# A nanobody against an AsnC family regulator

## The starting interface

We begin with a nanobody modelled against an AsnC family transcriptional regulator from Haematobacter, possibly just one domain of it. Every structure and outcome here was computed, and none was measured at the bench.

The target: MRCIFVQLRCTPGKTYAVADAIYDREVVSELYSTSGEWDLLAKIYIPEEEDTGRWLADNLFDIADIQRSLTTMTFKAF

The starting nanobody: DVQLQASGGGSVQAGGSLRLSCVASQNISLDGPTGWYRQVPGSQRERVALIFDDVSSAAGSVEGRFTISRDNAKNSIYLQMNNLKPEDSAVYYCRANDDSDYWGQGTQVTVSS

Structure prediction before any mutation:
Amino acid sequence: MRCIFVQLRCTPGKTYAVADAIYDREVVSELYSTSGEWDLLAKIYIPEEEDTGRWLADNLFDIADIQRSLTTMTFKAF
Amino acid sequence: DVQLQASGGGSVQAGGSLRLSCVASQNISLDGPTGWYRQVPGSQRERVALIFDDVSSAAGSVEGRFTISRDNAKNSIYLQMNNLKPEDSAVYYCRANDDSDYWGQGTQVTVSS
């Protein structure tokens, strides 16, 4: 399993609707609302053989009201 | 008023090519998840290709045949469609998320054998 973090900026007033849509898909390990520039932080485990871009397109980015995203790949957990 | 203007559809024989264009109004950013969907009558709209985070991804059914691109200077996205098949016939819609979820009006693609 490969661990990634995705930060999302949502349409104003829609953050909880986006979070509910993500929860309904059962595709993230942890999901937090956050302060600052980003509205949500998702921790996601992806199978090693899976393409990250296709996984995100299939599982996240056709959800309405996601305005921006930033994906952070990880290498080592301490 | 149309905020995403889709164009470039038409009729073509199988094996042919088409290039779809989608021009967004200047007040709409294409920096979020942006791309193309298609729909045949009686079916749900299906994702064809997306760009996000400078990464592009095409659906498995069109992988290797369709390529999405973005030109920020023209506030536009494109879909290059090669080796077209009759099953690619559909209305193609562009979509952009910015301050709202925007959809183009659609452009018809018809592929005959």
């Amino acid at each position: 399993m490969r661990c990634i973090f995705v930060q999302l900026r949502c349409t104003p007033g829609k953050t909880y609707a986006v979070a509910d849509a993500i929860y309904d898909r059962e595709v993230v390990s942890e999901l937090y609302s956050t302060s600052g520039e980003w509205d949500l932080l998702a921790k996601i485990y992806i199978p090693e053989e899976e393409d990250t871009g296709r996984w995100l397109a299939d599982n996240l980015f056709d959800i309405a009201d996601i305005q921006r995203s930033l994906t952070t790949m990880t290498f080592k957990a301490f | 008023d149309v905020q995403l203007q889709a164009s470039g559809g038409g009729s073509v024989q199988a094996g042919g090519s088409l290039r779809l264009s989608c021009v967004a109004s200047q007040n709409i950013s294409l920096d979020g998840p942006t791309g193309w969907y298609r729909q045949v009558p009686g079916s749900q709209r299906e994702r064809v290709a997306l760009i996000f985070d400078d990464v592009s991804s095409a659906a498995g059914s069109v992988e290797g045949r369709f390529t999405i691109s973005r030109d920020n200077a023209k506030n536009s996205i494109y879909l290059q469609m090669n080796n077209l098949k009759p099953e690619d016939s559909a209305v193609y819609y562009c979509r952009a998320n910015d301050d709202s979820d925007y959809w183009g009006q659609g452009t018809q693609v018809t592929v005959s054998s």

Residues are numbered sequentially along each chain, without an antibody scheme. The nanobody lay across a target helix, a loop and the following strand. Its Pro33, Leu50 and Phe52 gathered around the target's Phe61, while its framework Arg47 and Glu63 formed salt bridges with Asp58 and Arg54 on the helix. CDR3 hydrogen-bonded to the loop and strand. Each variant was compared with the working design, the best one up to that point.

## CDR1 and CDR2 along the helix and strand

We start with G32E/S57R/S100A. The binder's Gly32 shared a backbone hydrogen bond with target Gln67, Ser57 grazed the helix, and Ser100 had no lasting contact. The starting design was predicted to remain the better binder. The variant could not be placed reliably; perhaps glutamate disturbed the backbone at 32, or arginine was repelled by target Arg54.

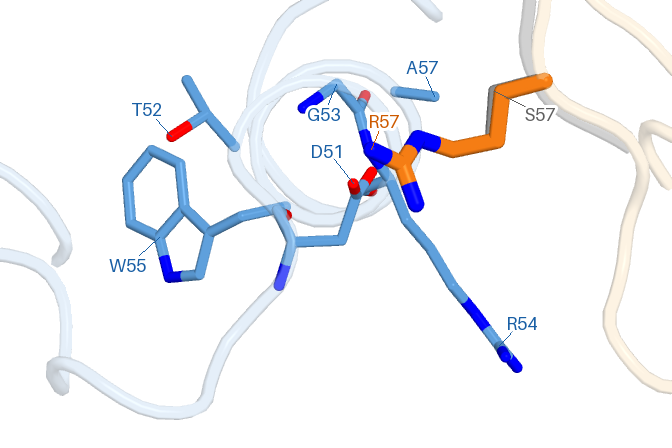
S57R in an overlay near target Gly53, Arg54 and Ala57, with the old side chain gray, the new one orange and target residues blue. Only one of the repeated predictions is pictured each time, with dashes for its possible hydrogen bonds; only those that persist from model to model count as bonds in the text.

Next came G32M/F52H/D53Y. Besides Gly32, this replaced the binder's Phe52, which rested on target Gly53, Leu56, Ala57 and Phe61, and its Asp53, which bonded to the backbone of target Thr71. The predicted grip loosened, and no dependable pose emerged. Histidine may have been too polar for that greasy patch.

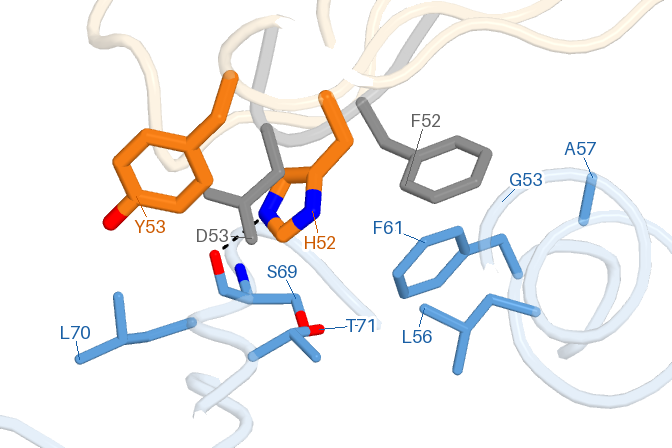
F52H/D53Y beside target Leu56, Phe61 and Thr71.

P33A/F52G/S57D changed Phe52 and Ser57 again, along with Pro33, which lay against target Phe61 and Ile66. Grafting these on weakened the modelled grip and left the placement uncertain. Removing both rings probably stripped away much of the hydrophobic contact.

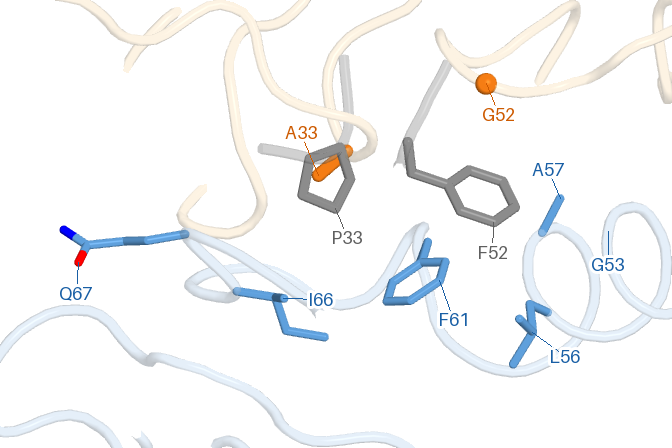
An overlay of F52G and P33A near target Leu56, Phe61 and Ile66.

## CDR3 and the target loop

In N97L/D98R, the outgoing Asn97 bonded to the backbone of target Ile66, and Asp98 used its own backbone to bond to target Gln67. This variant was predicted to outperform the starting design, and it became the working design.

The pose shifted. Leu97 settled against target Asp62, Ile63 and Ala64, while Arg98 leaned on target Gln67 and paired backbones with Asp65. The binder's Phe52 left target Gly53 and gained Ile66, Gln67 and Arg68, while its Gly32 lost the bond to the strand. Leucine plausibly buried more surface, and arginine may have suited the acidic loop better than aspartate, but their contributions could not be separated.

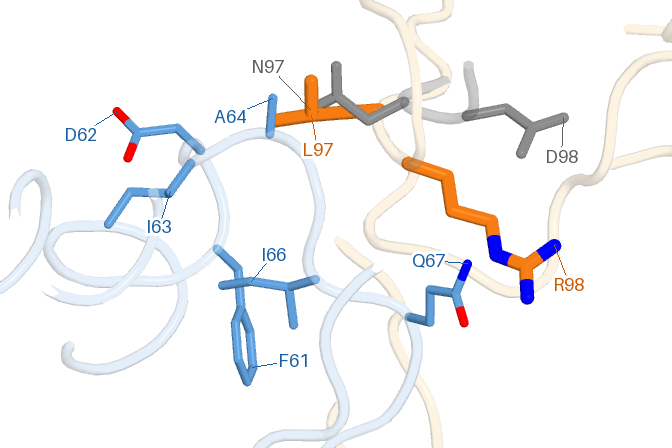
An overlay of N97L/D98R beside target Asp62, Ile63, Ala64 and Gln67.

S56T/D99G/S100G followed. Neither serine held the target steadily, but the binder's Asp99 hydrogen-bonded to target Thr11 and Gln67, despite sitting near the like charge of Asp65. The computed grip loosened sharply, with no trustworthy pose. Those hydrogen bonds may have been holding CDR3 in this arrangement.

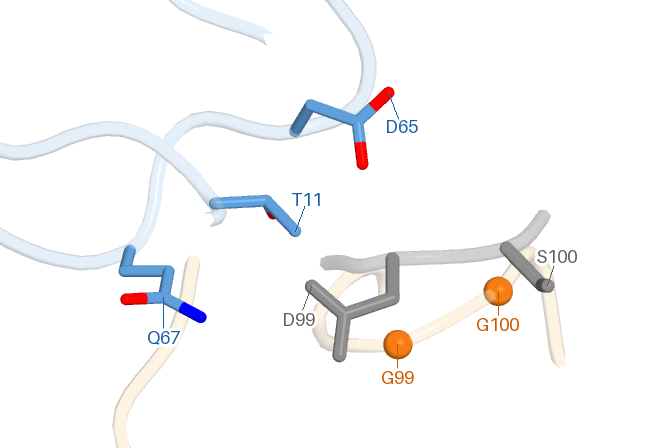
D99G/S100G near target Thr11, Asp65 and Gln67.

S57Y/D99G paired the same Asp99 mutation with a replacement for Ser57, which now rested on target Gly53. Adding the pair was predicted to weaken the grip greatly. Without a reliable pose, I can only note the shared loss of Asp99.

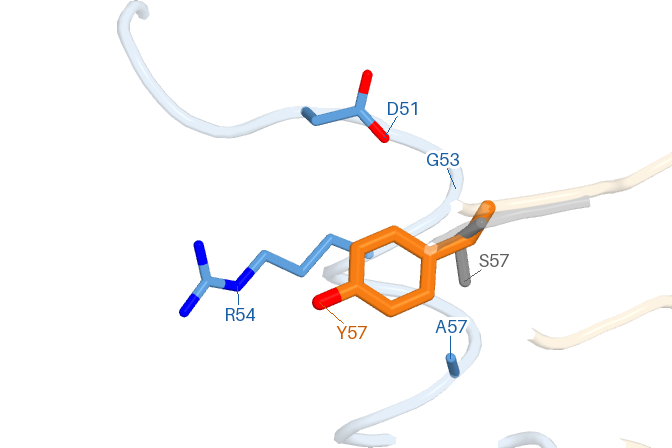
S57Y beside target Gly53, Arg54 and Ala57.

L50F/D99G combined it instead with a change to Leu50, which touched target Ala57 and Phe61. The working design was expected to stay the better binder, and the variant's position was unresolved. Asp99 seemed important in this background, although it was never changed alone.

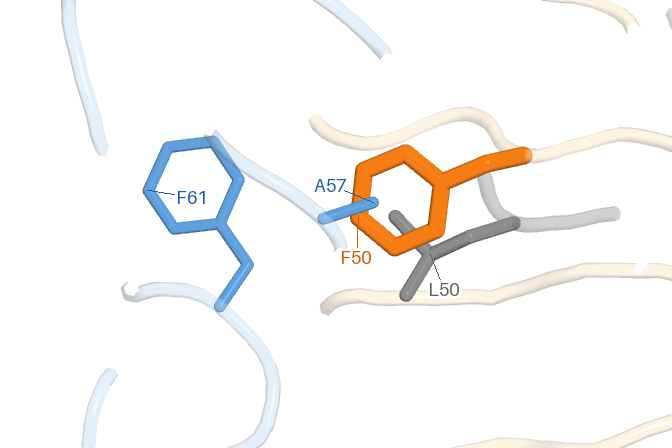
L50F next to target Ala57 and Phe61.

## CDR2 and the target helix

Now consider P33A/S57Y/S100G. The binder's Pro33 touched target Phe61, Ser57 touched target Gly53, and Ser100 had no regular partner. The predicted grip tightened, and all three mutations were carried forward.

Tyr57 stretched across target Gly53, Ala57 and Phe61, while Ala33 only brushed Phe61 and the binder's Val55 lost its contacts. Glycine and alanine leave a flat spot on a helix, which probably welcomed the ring. Meanwhile the backbones of Leu97, Asp99 and Gly100 all gained hydrogen bonds to target Asp65, so the benefit could have come from either region.

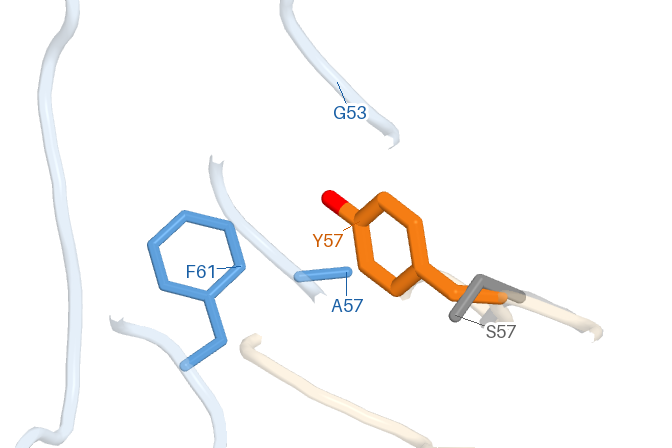
An overlay of S57Y at target Gly53, Ala57 and Phe61.

V55T/A58Y replaced the now idle Val55 and also Ala58, whose backbone bonded to target Arg54. Grafting them on improved the modelled grip, so both were kept. Thr55 stayed clear of the target and Tyr58 retained the same backbone bond. Elsewhere, the binder's Arg95 gained a salt bridge with target Asp62. The effect may have been indirect, since the local contacts did not explain it.

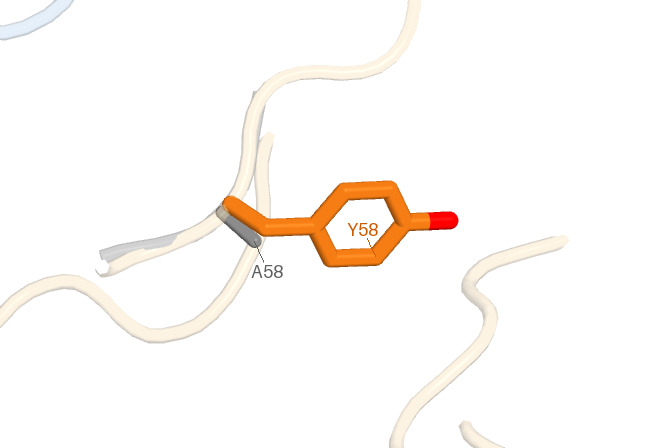
A58Y, with no target residue near enough to be drawn.

Y57W/D101Q exchanged the tyrosine lying on the helix and an aspartate that just reached target Ala64. The working design was predicted to be by far the better binder. No convincing complex formed in the model; tryptophan may have been too broad for the spot.

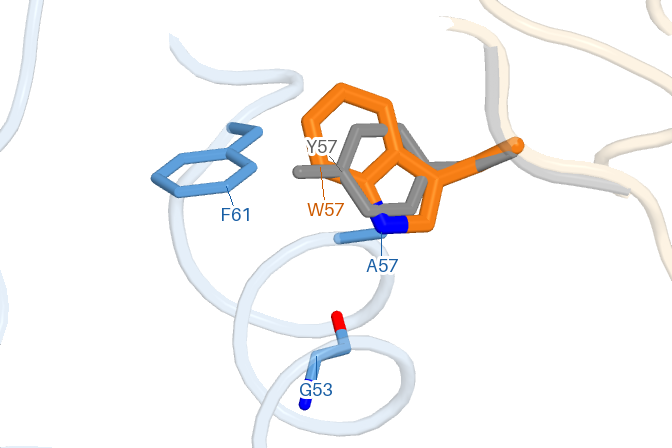
An overlay of Y57W near target Gly53, Ala57 and Phe61.

## The hydrophobic patch and its neighboring loop

F52N/R95K altered Phe52, which spanned target Phe61 and the stretch from Ile66 to Ser69, and Arg95, the partner of target Asp62. The expected grip loosened drastically and the pose became uncertain. Asparagine presumably could not cover the same surface, and lysine, though still positive, lacks arginine's reach and forked tip.

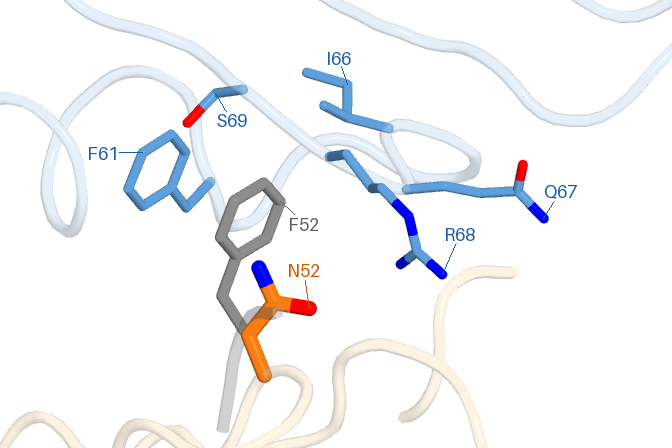
An overlay of F52N beside target Phe61, Ile66 and Arg68.

F52V/L97K/D101A revisited Phe52 and the peripheral Asp101, together with Leu97, which nestled against target Asp62 and Ala64 and paired backbones with Asp65. These mutations cost much of the predicted grip, leaving no clear placement. Valine was probably too short, and the nearby acids evidently did not let lysine rescue the combination.

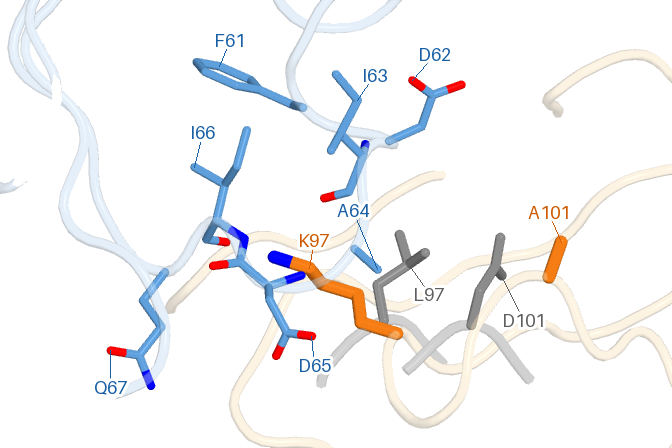
An overlay of L97K/D101A along the target loop from Phe61 to Gln67.

Y57M/L97I swapped the ring on the target helix and the leucine on the target loop for other hydrophobic residues. The working design was computed to bind far better, and the variant found no settled pose. Shape seemed to matter: methionine has no flat face, and isoleucine branches right beside the backbone.

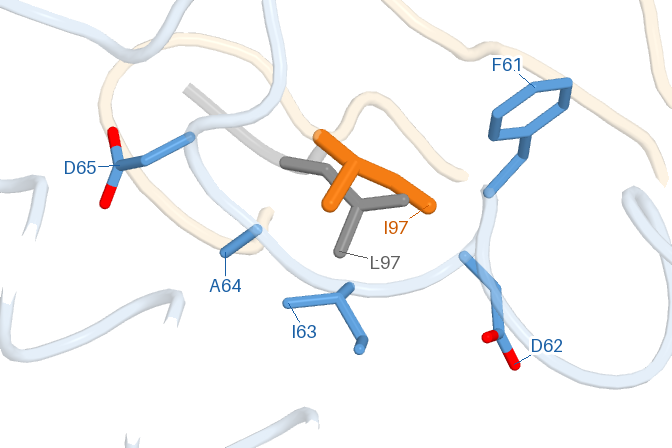
L97I beside target Asp62, Ala64 and Asp65.

Then came T34V/D54G/D99G. The binder's Thr34 and Asp54 had no persistent contacts, and Asp99 now offered a backbone bond to target Asp65, with the two negative charges close together. The modelled grip tightened, and this became the working design.

Gly99 kept the backbone bond, Arg98 gained a hydrogen bond and packing with target Gln67, and Val34 and Gly54 stayed off the target. Why might D99G have behaved differently here? Asp99 had already lost its bonds to target Thr11 and Gln67, so removing it may simply have relieved repulsion. The other two mutations could also have contributed.

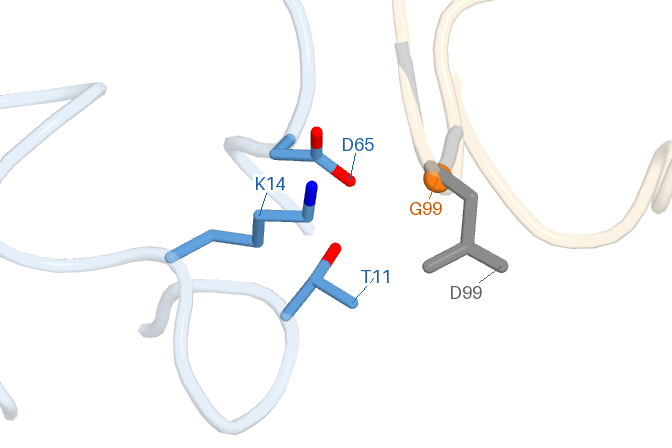
D99G near target Thr11, Lys14 and Asp65.

L97E/G99N/G100H changed the CDR3 residues whose backbones held target Asp65. Grafting them on severely loosened the predicted grip, and the pose was indeterminate. Glutamate would bring a negative charge to an acidic loop, and replacing the glycines may have hindered the backbone's fit.

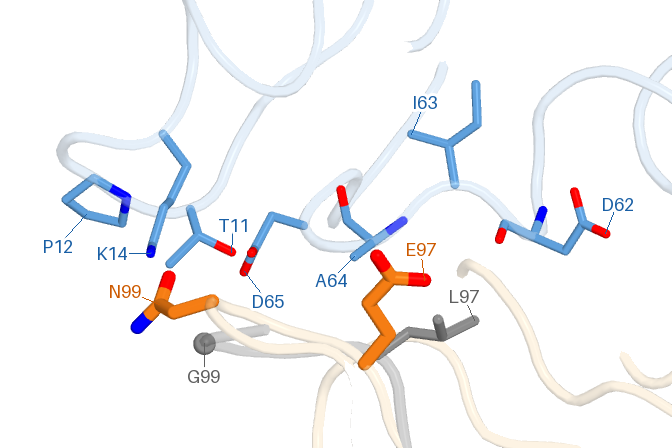
An overlay of L97E/G99N near target Asp62, Ala64 and Asp65.

## Around the target's Phe61

L50F/S56T replaced Leu50, which touched target Phe61, and Ser56, which made no stable contact. The variant was predicted to roughly match the working design, which was retained. Phe50 additionally reached target Asp62, but Tyr57 lost target Gly53 and Phe61. The gain and loss may have cancelled.

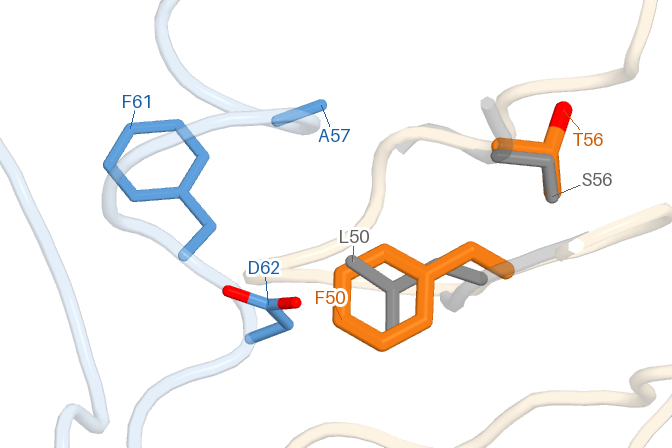
L50F/S56T with target Ala57, Phe61 and Asp62.

F52L/L97T shrank both the ring spanning Phe61 and the target strand, and the leucine against the target loop. The computed grip loosened greatly. Leu52 kept target Phe61, Ile66 and Gln67 but missed Arg68 and Ser69; Thr97 kept target Ala64 and the Asp65 bond but missed Asp62. The Arg95 salt bridge and hydrogen bonds from Arg98 and Gly100 also disappeared, suggesting that the larger side chains had helped position the surrounding interface.

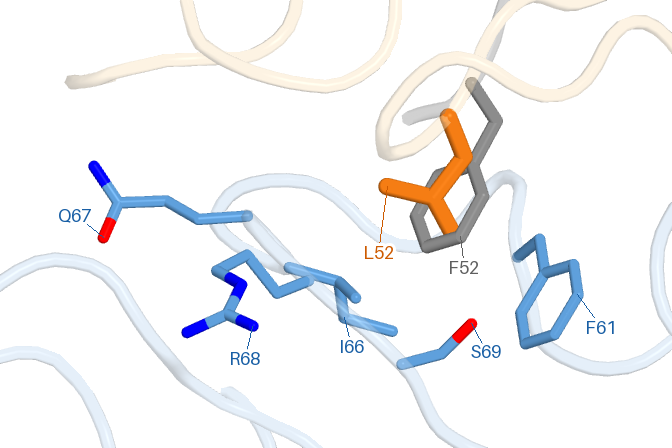
F52L beside target Phe61, Ile66, Gln67, Arg68 and Ser69.

I28V/L50F changed Leu50, still on target Phe61, along with Ile28, which had no steady partner. The pair left the expected grip about the same and was not adopted. Again Phe50 reached target Asp62 while Tyr57 lost contacts, and Arg95 also lost its bond to the Asp62 backbone. The binder's two rings may have been competing for room.

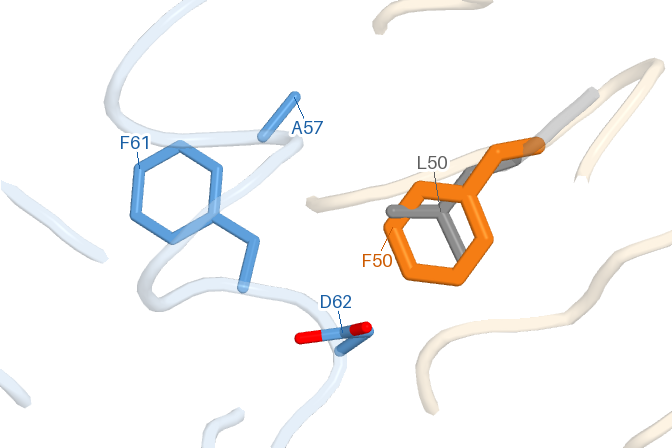
L50F near target Ala57, Phe61 and Asp62.

A33W/L97Y/R98H replaced Ala33, at the edge of target Phe61, Leu97 on the target loop, and Arg98, bonded to target Gln67. The working design was predicted to remain much the stronger binder. The variant had no credible pose, possibly because its bulky rings crowded the loop.

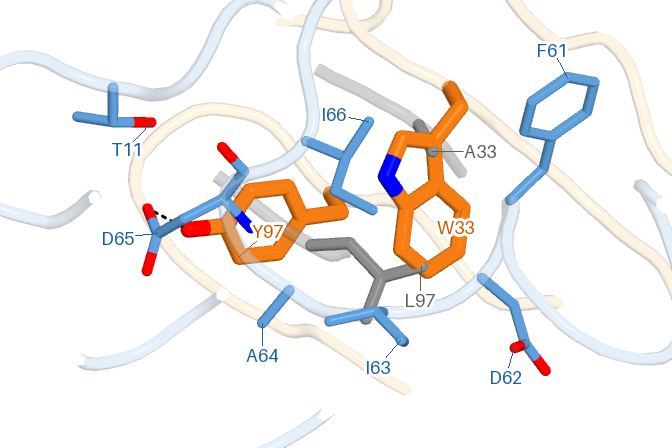
L97Y/A33W near target Phe61, Asp62, Ala64 and Ile66.

## The whole interface

The best design combined N97L/D98R, P33A/S57Y/S100G, V55T/A58Y and T34V/D54G/D99G. It was predicted to bind far better than the starting nanobody, with a confidently modelled interface.

Its sequence: DVQLQASGGGSVQAGGSLRLSCVASQNISLDGAVGWYRQVPGSQRERVALIFDGTSYYAGSVEGRFTISRDNAKNSIYLQMNNLKPEDSAVYYCRALRGGDYWGQGTQVTVSS

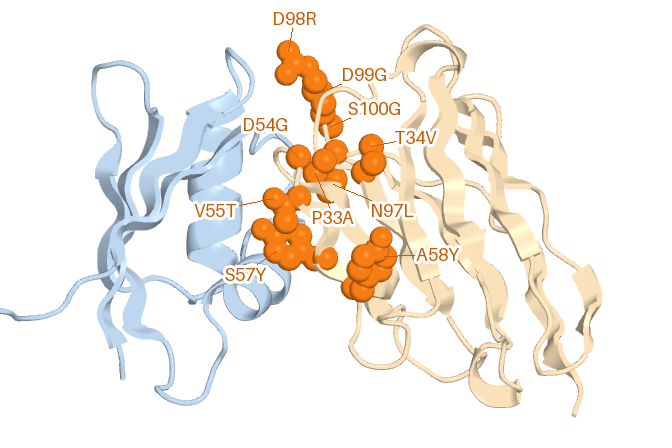
The final complex, with the target pale blue, the binder pale orange and side chains that differ from the start as orange spheres.

So what did this target want? The predictions favored a hydrophobic group around its Phe61: phenylalanine at binder position 52 reaching to the strand, tyrosine at 57 lying on the helix, and leucine at 50, where phenylalanine offered no advantage. Along the acidic loop they favored leucine at 97 and glycines at 99 and 100, with backbones bonded to target Asp65. Arginines at binder positions 47, 95 and 98 engaged target Asp58, Asp62 and Gln67, respectively.

Although the mutations always came in groups, the predictions argued against smaller or polar residues at 52, against tryptophan or methionine at 57, and against charged, beta-branched or aromatic residues at 97. They favored dropping the acid at 99 only once its side chain no longer had hydrogen bonds to keep.